# Editing a nanobody against a KilA-N domain protein

The target is a KilA-N DNA-binding domain-containing protein from Rhodobacterales.

Target sequence: MSAAKFGRSVGLRDHGGFIALIEAGHVSAIRQKNPKTGRQQYWLSEEEIASFHGRFVTLTTLSNETGHHRNTLKSLLEASRVARFSQDDRDFGANFLREEAIAALQ

Starting nanobody, numbered sequentially along the chain: QVQLVESGGGLVRPGGSLRLSCAASGSIGRIYGMGWYRQAPGKQRELVARILSTGLTFYADSVKGRFTISRDNAKNAVYLQMNSLKPEDTAVYYCNALGYSFEEEDYWGQGTQVTVSS

Backbone model:
């Protein structure tokens, strides 16, 4: 699966979001150059997708796992002081460490 | 593709118990969570219970302490043990599976009726 398609499916934007997670080394992917356009493309195996879900949740994925609406989850995470996953004062969108988010929900 | 088959619904008196079963078949390696939703007439569908492949569970507040979700990995099945049933638990109960992509969240069973009435 392309990284762009997967990132959008979990509610993250392409740039500054899921692709940035790959480029910062937080998600493994196969890098390929498109021979027609010269642009870099990232591809995910099933194992790499499973690894993402094992480490992270987004508001989208957490909503489907728990049945809570997105706004309720934002409030619960804020109340427990669970911040977006970040590196060097840069976040990757509404993406959270799974263990921190789950602990905040009980 | 994943197929989900529910069973175990029925009519029961208040305070009674039922056990729902959901068997998964097909491309089951692509799912990481299974659960139960319910929908009563005129109401929105709601999550009742979820179990993830890690064993982690979630429950709606209205059923916590009364319902227990479990799984049998050898049978690729999940179960909902429903105890201390109340008339407000009357609904169609749907099995649901979470895929690694949210487009696969459309894995739903056909539903099984649970009716709690004297």
């Amino acid at each position: 699966m392309s990284a762009a398609k997967f990132g959008r499916s979990v509610g993250l934007r392409d740039h500054g979001g899921f692709i940035a997670l790959i480029e910062a080394g937080h998600v493994s992917a196969i890098r390929q150059k498109n021979p027609k356009t010269g642009r870099q493309q990232y591809w995910l195996s099933e194992e790499e997708i499973a690894s993402f879900h094992g480490r992270f949740v987004t508001l989208t994925t957490l909503s489907n796992e728990t049945g809570h609406h997105r706004n309720t989850l934002k409030s619960l995470l804020e109340a427990s002081r669970v911040a977006r996953f970040s590196q060097d004062d840069r976040d990757f969108g509404a993406n959270f460490l799974r263990e921190e988010a789950i602990a905040a929900l009980q | 593709q994943v197929q989900l088959v529910e069973s175990g619904g029925g009519l029961v008196r208040p305070g009674g118990s039922l056990r729902l079963s959901c068997a998964a078949s097909g491309s089951i390696g692509r799912i990481y969570g299974m659960g139960w939703y319910r929908q009563a007439p005129g109401k929105q569908r709601e999550l009742v219970a979820r179990i993830l492949s890690t064993g982690l569970t979630f429950y709606a507040d209205s059923v916590k302490g009364r319902f227990t979700i479990s799984r049998d990995n050898a049978k690729n099945a999940v179960y909902l043990q429903m105890n201390s049933l109340k008339p407000e638990d009357t609904a169609v109960y749907y099995c649901n599976a979470l895929g690694y992509s949210f487009e696969e969240e459309d894995y739903w069973g056909q539903g099984t009726q649970v009716t709690v009435s004297s």

All structures and binding outcomes here are computational predictions, and none has been measured.

## Trial 1

What does L98V do in the binder's CDR3? Computed binding goes down. Leu98 rests against the target's Asn64 and Glu65, while the valine variant has no reliable pose. Valine is also hydrophobic, but may be too short to reach them.

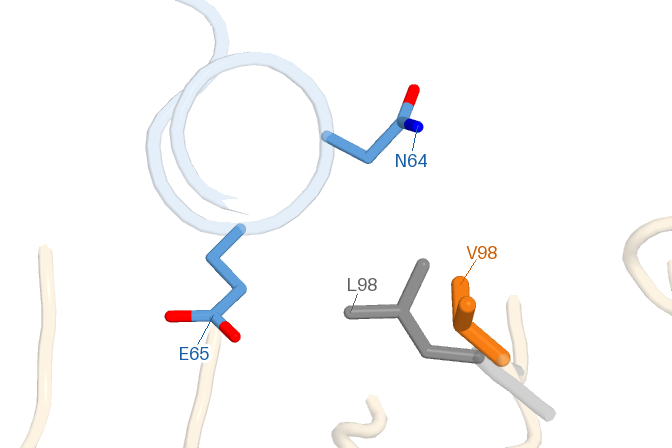
L98V laid onto the parent's pose near Asn64 and Glu65, with the old side chain gray, the new one orange and target residues blue. In every panel, a dashed line is a polar contact in that particular model; the text goes by what most predictions agree on, which may be fewer bonds.

## Trial 2

How does E103S, further along CDR3, fare? It is predicted to be tolerated, and the parent stays. Glu103 only grazes the target's Lys5, whereas serine sits against the target's Ser9. Contacts appear elsewhere, including a salt bridge from the binder's Glu104 to Lys5, but bring no net gain.

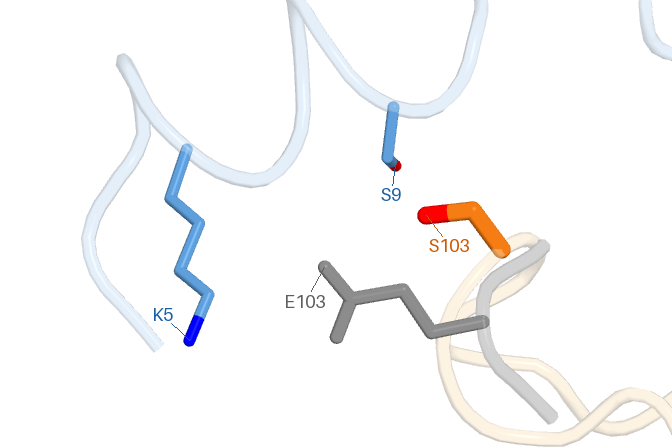
E103S with the target's Lys5 and Ser9.

## Trial 3

What happens when F102I replaces a CDR3 ring with a branched chain? Computed binding barely moves, so the parent is kept. Phe102 contacts the target's Val10 and Thr61, and isoleucine meets Thr60 instead, apparently an even exchange.

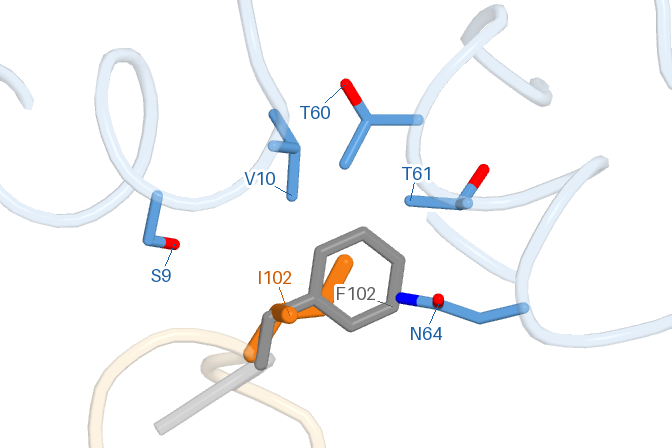
F102I with the target's Val10, Thr60 and Thr61.

## Trial 4

What comes of combining G29S and M34V in CDR1 with F102Y? The set is predicted to destabilize the complex. The binder's Gly29 and Met34 have no lasting target contacts, while Phe102 touches the target's Val10 and Thr61. The variant cannot be placed with confidence, and no single edit can be blamed.

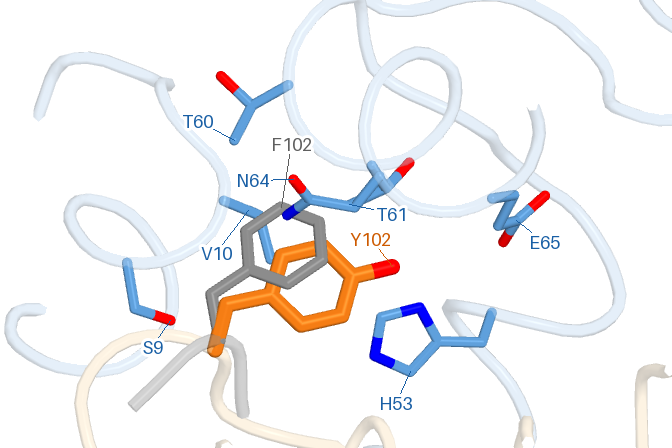
F102Y with target residues including Val10, Thr61 and Asn64.

## Trial 5

What does S53N do in CDR2? It is predicted to be advantageous, and this variant becomes the parent. Neither serine nor asparagine holds a steady contact with the target, so the contacts do not explain the gain. An effect on loop shape is one possibility.

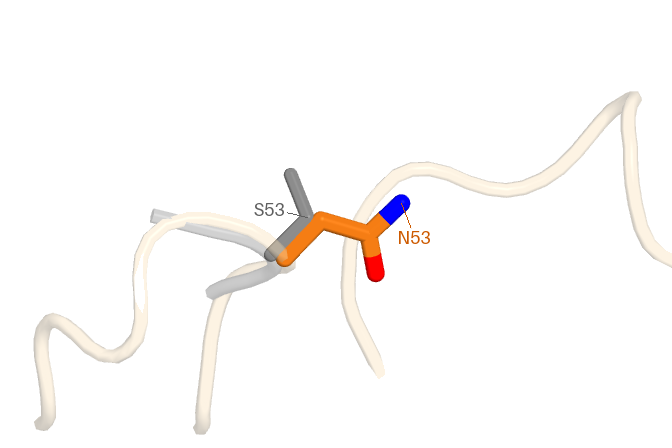
S53N, with no target residue near enough to draw.

## Trial 6

How does adding a hydroxyl to CDR2 through F58Y turn out? Computed binding falls. Phe58 lies against the target's Thr66 and Ile102, and with tyrosine the pose becomes uncertain. This partly nonpolar patch may accommodate a hydroxyl poorly.

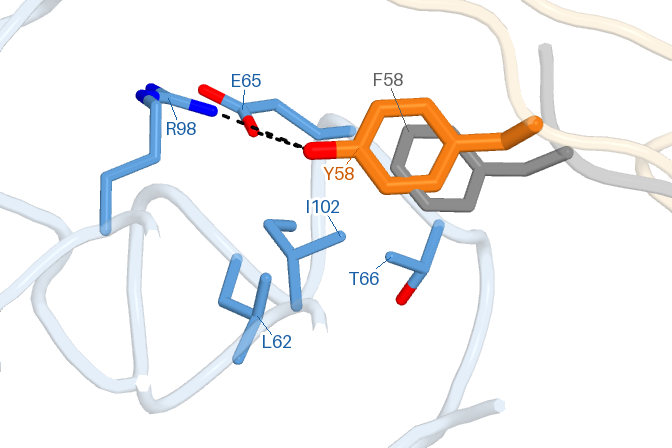
F58Y with target residues including Thr66 and Ile102.

## Trial 7

What follows when Y100R puts a positive charge in CDR3? It is predicted to be highly damaging. Tyr100 packs against the target's Ile49 and Ala50 and makes a backbone hydrogen bond to the target's His53. Arginine yields no dependable pose, perhaps because a flexible, charged chain covers this helix less well.

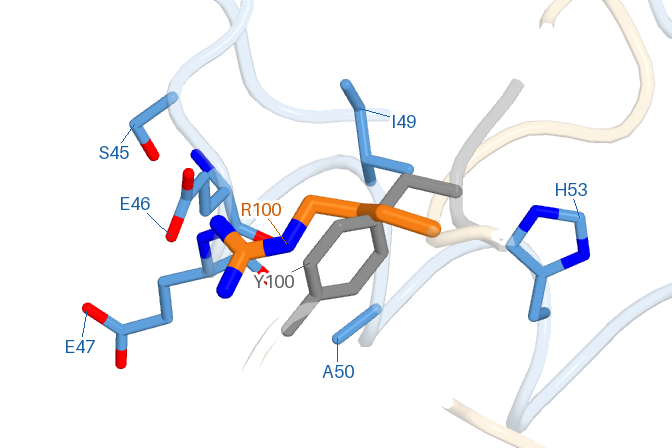
Y100R laid onto the parent's pose near the target's Ile49, Ala50 and His53.

## Trial 8

And what of Y100F at the same position? Computed binding drops steeply, and no convincing pose emerges. Phenylalanine keeps both the ring and the backbone that Tyr100 uses, so the contacts leave this loss unexplained. Together, the two substitutions suggest that the whole tyrosine matters, hydroxyl included.

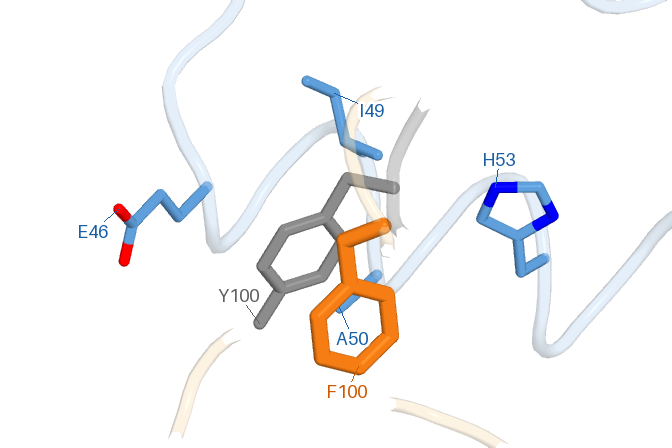
Y100F with the target's Glu46, Ile49, Ala50 and His53.

## Trial 9

What is the effect of R30N in CDR1? It is predicted to destabilize the complex. Arg30 forms a salt bridge with the target's Glu46, which the shorter, neutral asparagine cannot make. That loss may be why the variant's placement is uncertain.

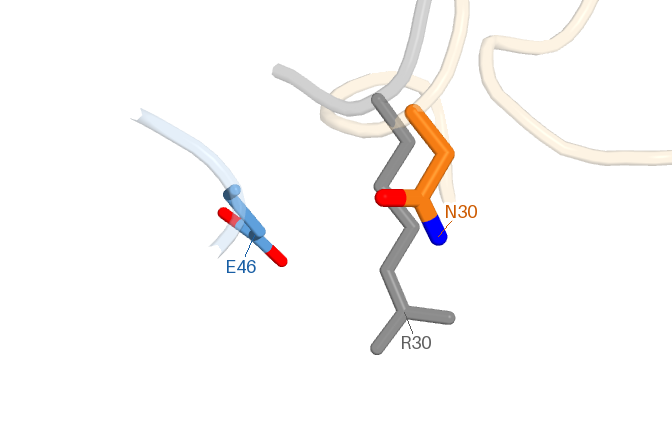
R30N with the target's Glu46.

## Trial 10

How do G99L, S101N and E105G fare together in CDR3? Computed binding rises sharply, making this the new parent. Binder positions 99 and 105 have no stable target contact before or after. Ser101 merely brushes the target's Met1, Phe6 and Ser9, whereas Asn101 settles against Met1.

Nearby, the binder's Phe102 picks up contact with the target's Val10, while Glu103 meets Met1 and forms a backbone hydrogen bond to Ser9. The loop may be better seated, though no edit can be credited alone.

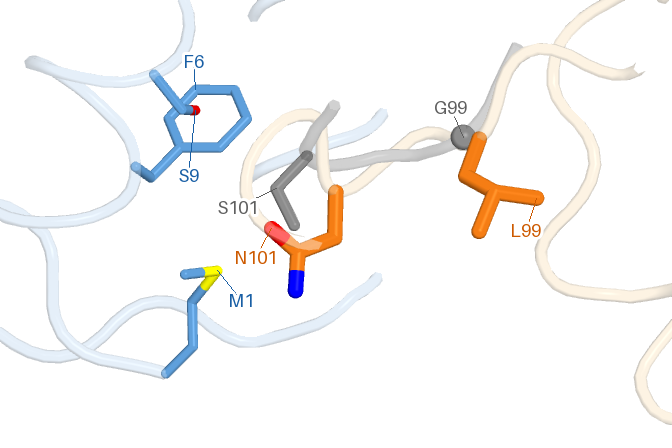
S101N and G99L with the target's Met1, Phe6 and Ser9.

## Trial 11

What happens with L52Y in CDR2 plus Y100R and F102P in CDR3? The combination is predicted to be very damaging, and its pose is unresolved. In the parent, Leu52 touches the target's Glu65, Tyr100 its Ala50 and His53, and Phe102 its Ser9, Val10, His53, Thr61 and Asn64. Y100R was costly alone in an earlier parent and may be enough to explain this result.

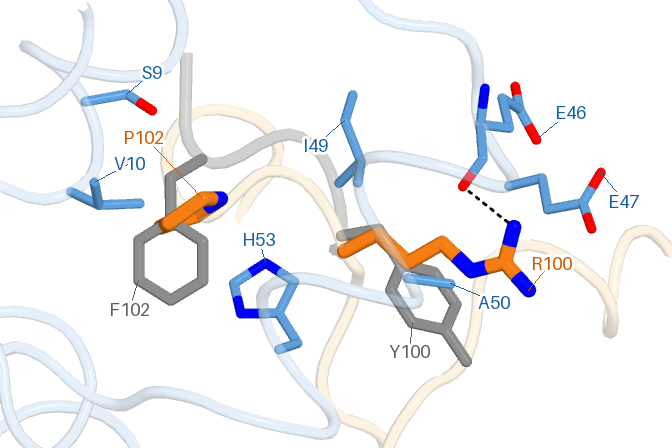
F102P and Y100R with target residues including Ser9, Val10, Ala50 and His53.

## Trial 12

Where do three amides, F58Q, F102N and E103Q, take the binder? Computed binding goes far down, with no trustworthy pose. Phe58 covers the target's Glu65, Thr66 and Ile102, Phe102 fills the site around its Val10, and Glu103 meets its Met1 and Ser9. Losing both rings probably sacrifices packing, but the edits' effects cannot be separated.

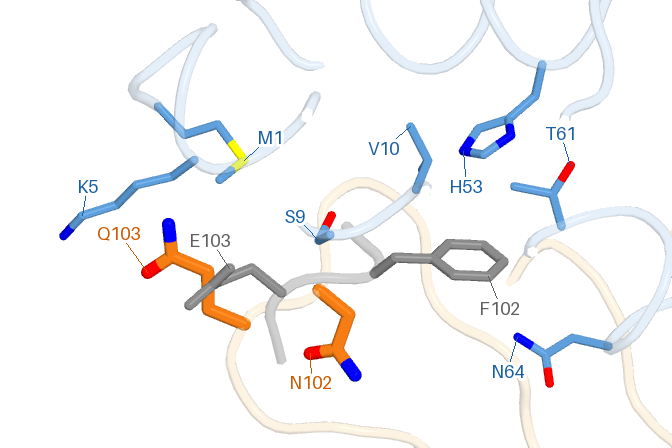
F102N and E103Q laid onto the parent's pose near the target's Met1, Ser9, Val10 and Thr61.

## Trial 13

What does Y32E do in CDR1? It is predicted to destabilize the complex severely. Tyr32 leans on the target's His53 and Glu65 and hydrogen-bonds to Glu65. The variant has no clear pose, plausibly because glutamate removes the ring and brings two negative charges together.

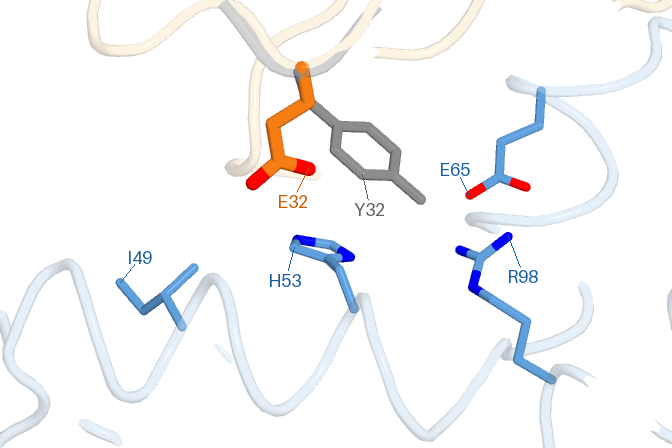
Y32E laid onto the parent's pose near the target's His53 and Glu65.

## Trial 14

How does the binder respond to R50K in CDR2 with Y100F and N101G in CDR3? Computed binding falls a long way, and the pose is in doubt. Arg50 hydrogen-bonds to the backbone of the target's Asn64 and touches its Glu65, Tyr100 engages its Ala50 and His53, and Asn101 its Met1. Y100F was already costly alone, so little can be concluded about the other two edits.

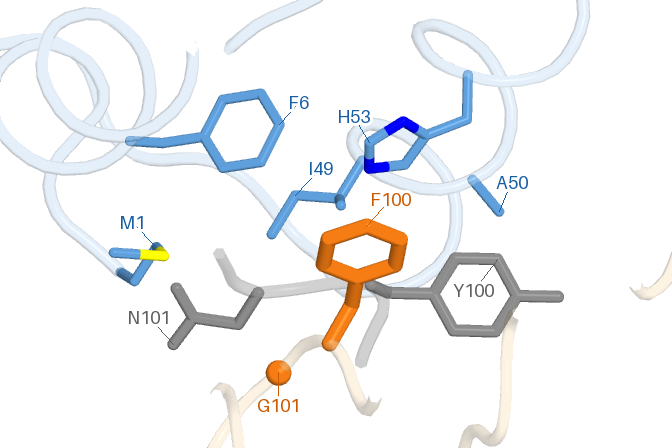
Y100F and N101G laid onto the parent's pose near the target's Met1, Ala50 and His53.

## Trial 15

What happens when L56T puts a smaller, polar residue in CDR2? The edit is predicted to be tolerated, and the parent stands. Leu56 touches the target's Ile102, while threonine keeps no consistent contact. That piece of packing seems to contribute little.

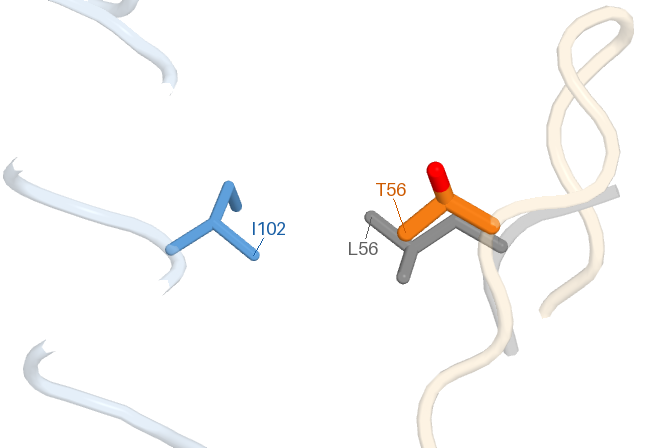
L56T with the target's Ile102.

## Trial 16

What does F102Y do on its own? It is predicted to stabilize the complex and is carried forward. Tyrosine keeps phenylalanine's packing on the target's Ser9, Val10, His53, Thr61 and Asn64, and adds a hydrogen bond to Asn64, the likely source of the gain. The setback in trial 4 may therefore reflect the accompanying edits or the different parent.

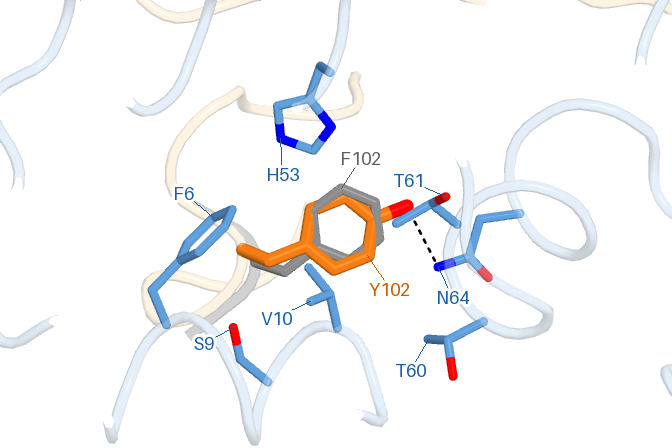
F102Y with target residues including Ser9, Val10, His53, Thr61 and Asn64.

## Trial 17

What results from N101D, Y102P and E103D in CDR3? Together they are predicted to be strongly damaging. Asp101 still touches the target's Met1, but Pro102 keeps only Ser9 and Val10, giving up His53, Thr61 and Asn64. Asp103 lies against the target's Lys5 and Ser9, without Glu103's Met1 contact or backbone hydrogen bond. The binder's Arg50 also loses its packing on Glu65. Removing the tyrosine is a plausible cause, though this trial does not isolate it.

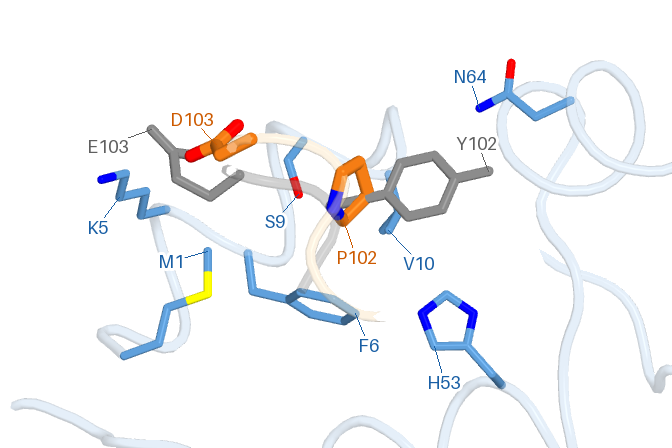
Y102P and E103D with target residues including Met1, Lys5, Ser9, Val10 and Asn64.

## The resulting design

The best design comes from trial 16 and carries S53N, G99L, S101N, F102Y and E105G. Its interface is modelled with confidence, and its computed binding is far above the starting nanobody's.

Final sequence: QVQLVESGGGLVRPGGSLRLSCAASGSIGRIYGMGWYRQAPGKQRELVARILNTGLTFYADSVKGRFTISRDNAKNAVYLQMNSLKPEDTAVYYCNALLYNYEEGDYWGQGTQVTVSS

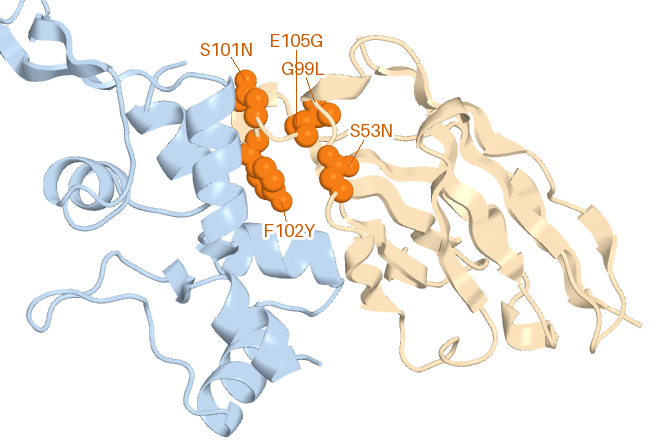
The final complex, with the target pale blue, the binder pale orange and side chains that differ from the start as orange spheres.

## What this target wants from a binder

The predictions favor aromatic side chains against the target's helices. In the binder, that means Tyr32 at the target's His53 and Glu65, Phe58 over its Thr66 and Ile102, Tyr100 at its Ala50 and His53, and Tyr102 between its Val10 and Asn64. A hydroxyl is favored at binder positions 100 and 102, but not at 58.

Around these rings, the predictions favor leucine's reach at position 98 and the CDR3 set of Leu99, Asn101 and Gly105. Asn53 also helps without a steady target contact. The binder's Leu47, Arg50 and Leu52 meet the target's stretch from Asn64 to Gly67, though none was tested alone. Arginine was preferred to asparagine at position 30, even though its salt bridge is absent from the final model. Position 56 tolerated threonine and, in the starting design, 103 tolerated serine.

The predictions argue against replacing Tyr100, putting an acid at position 32 beside the target's Glu65, or shortening Leu98. Proline and asparagine at binder position 102 also call for caution, although they appeared only in combination with other edits.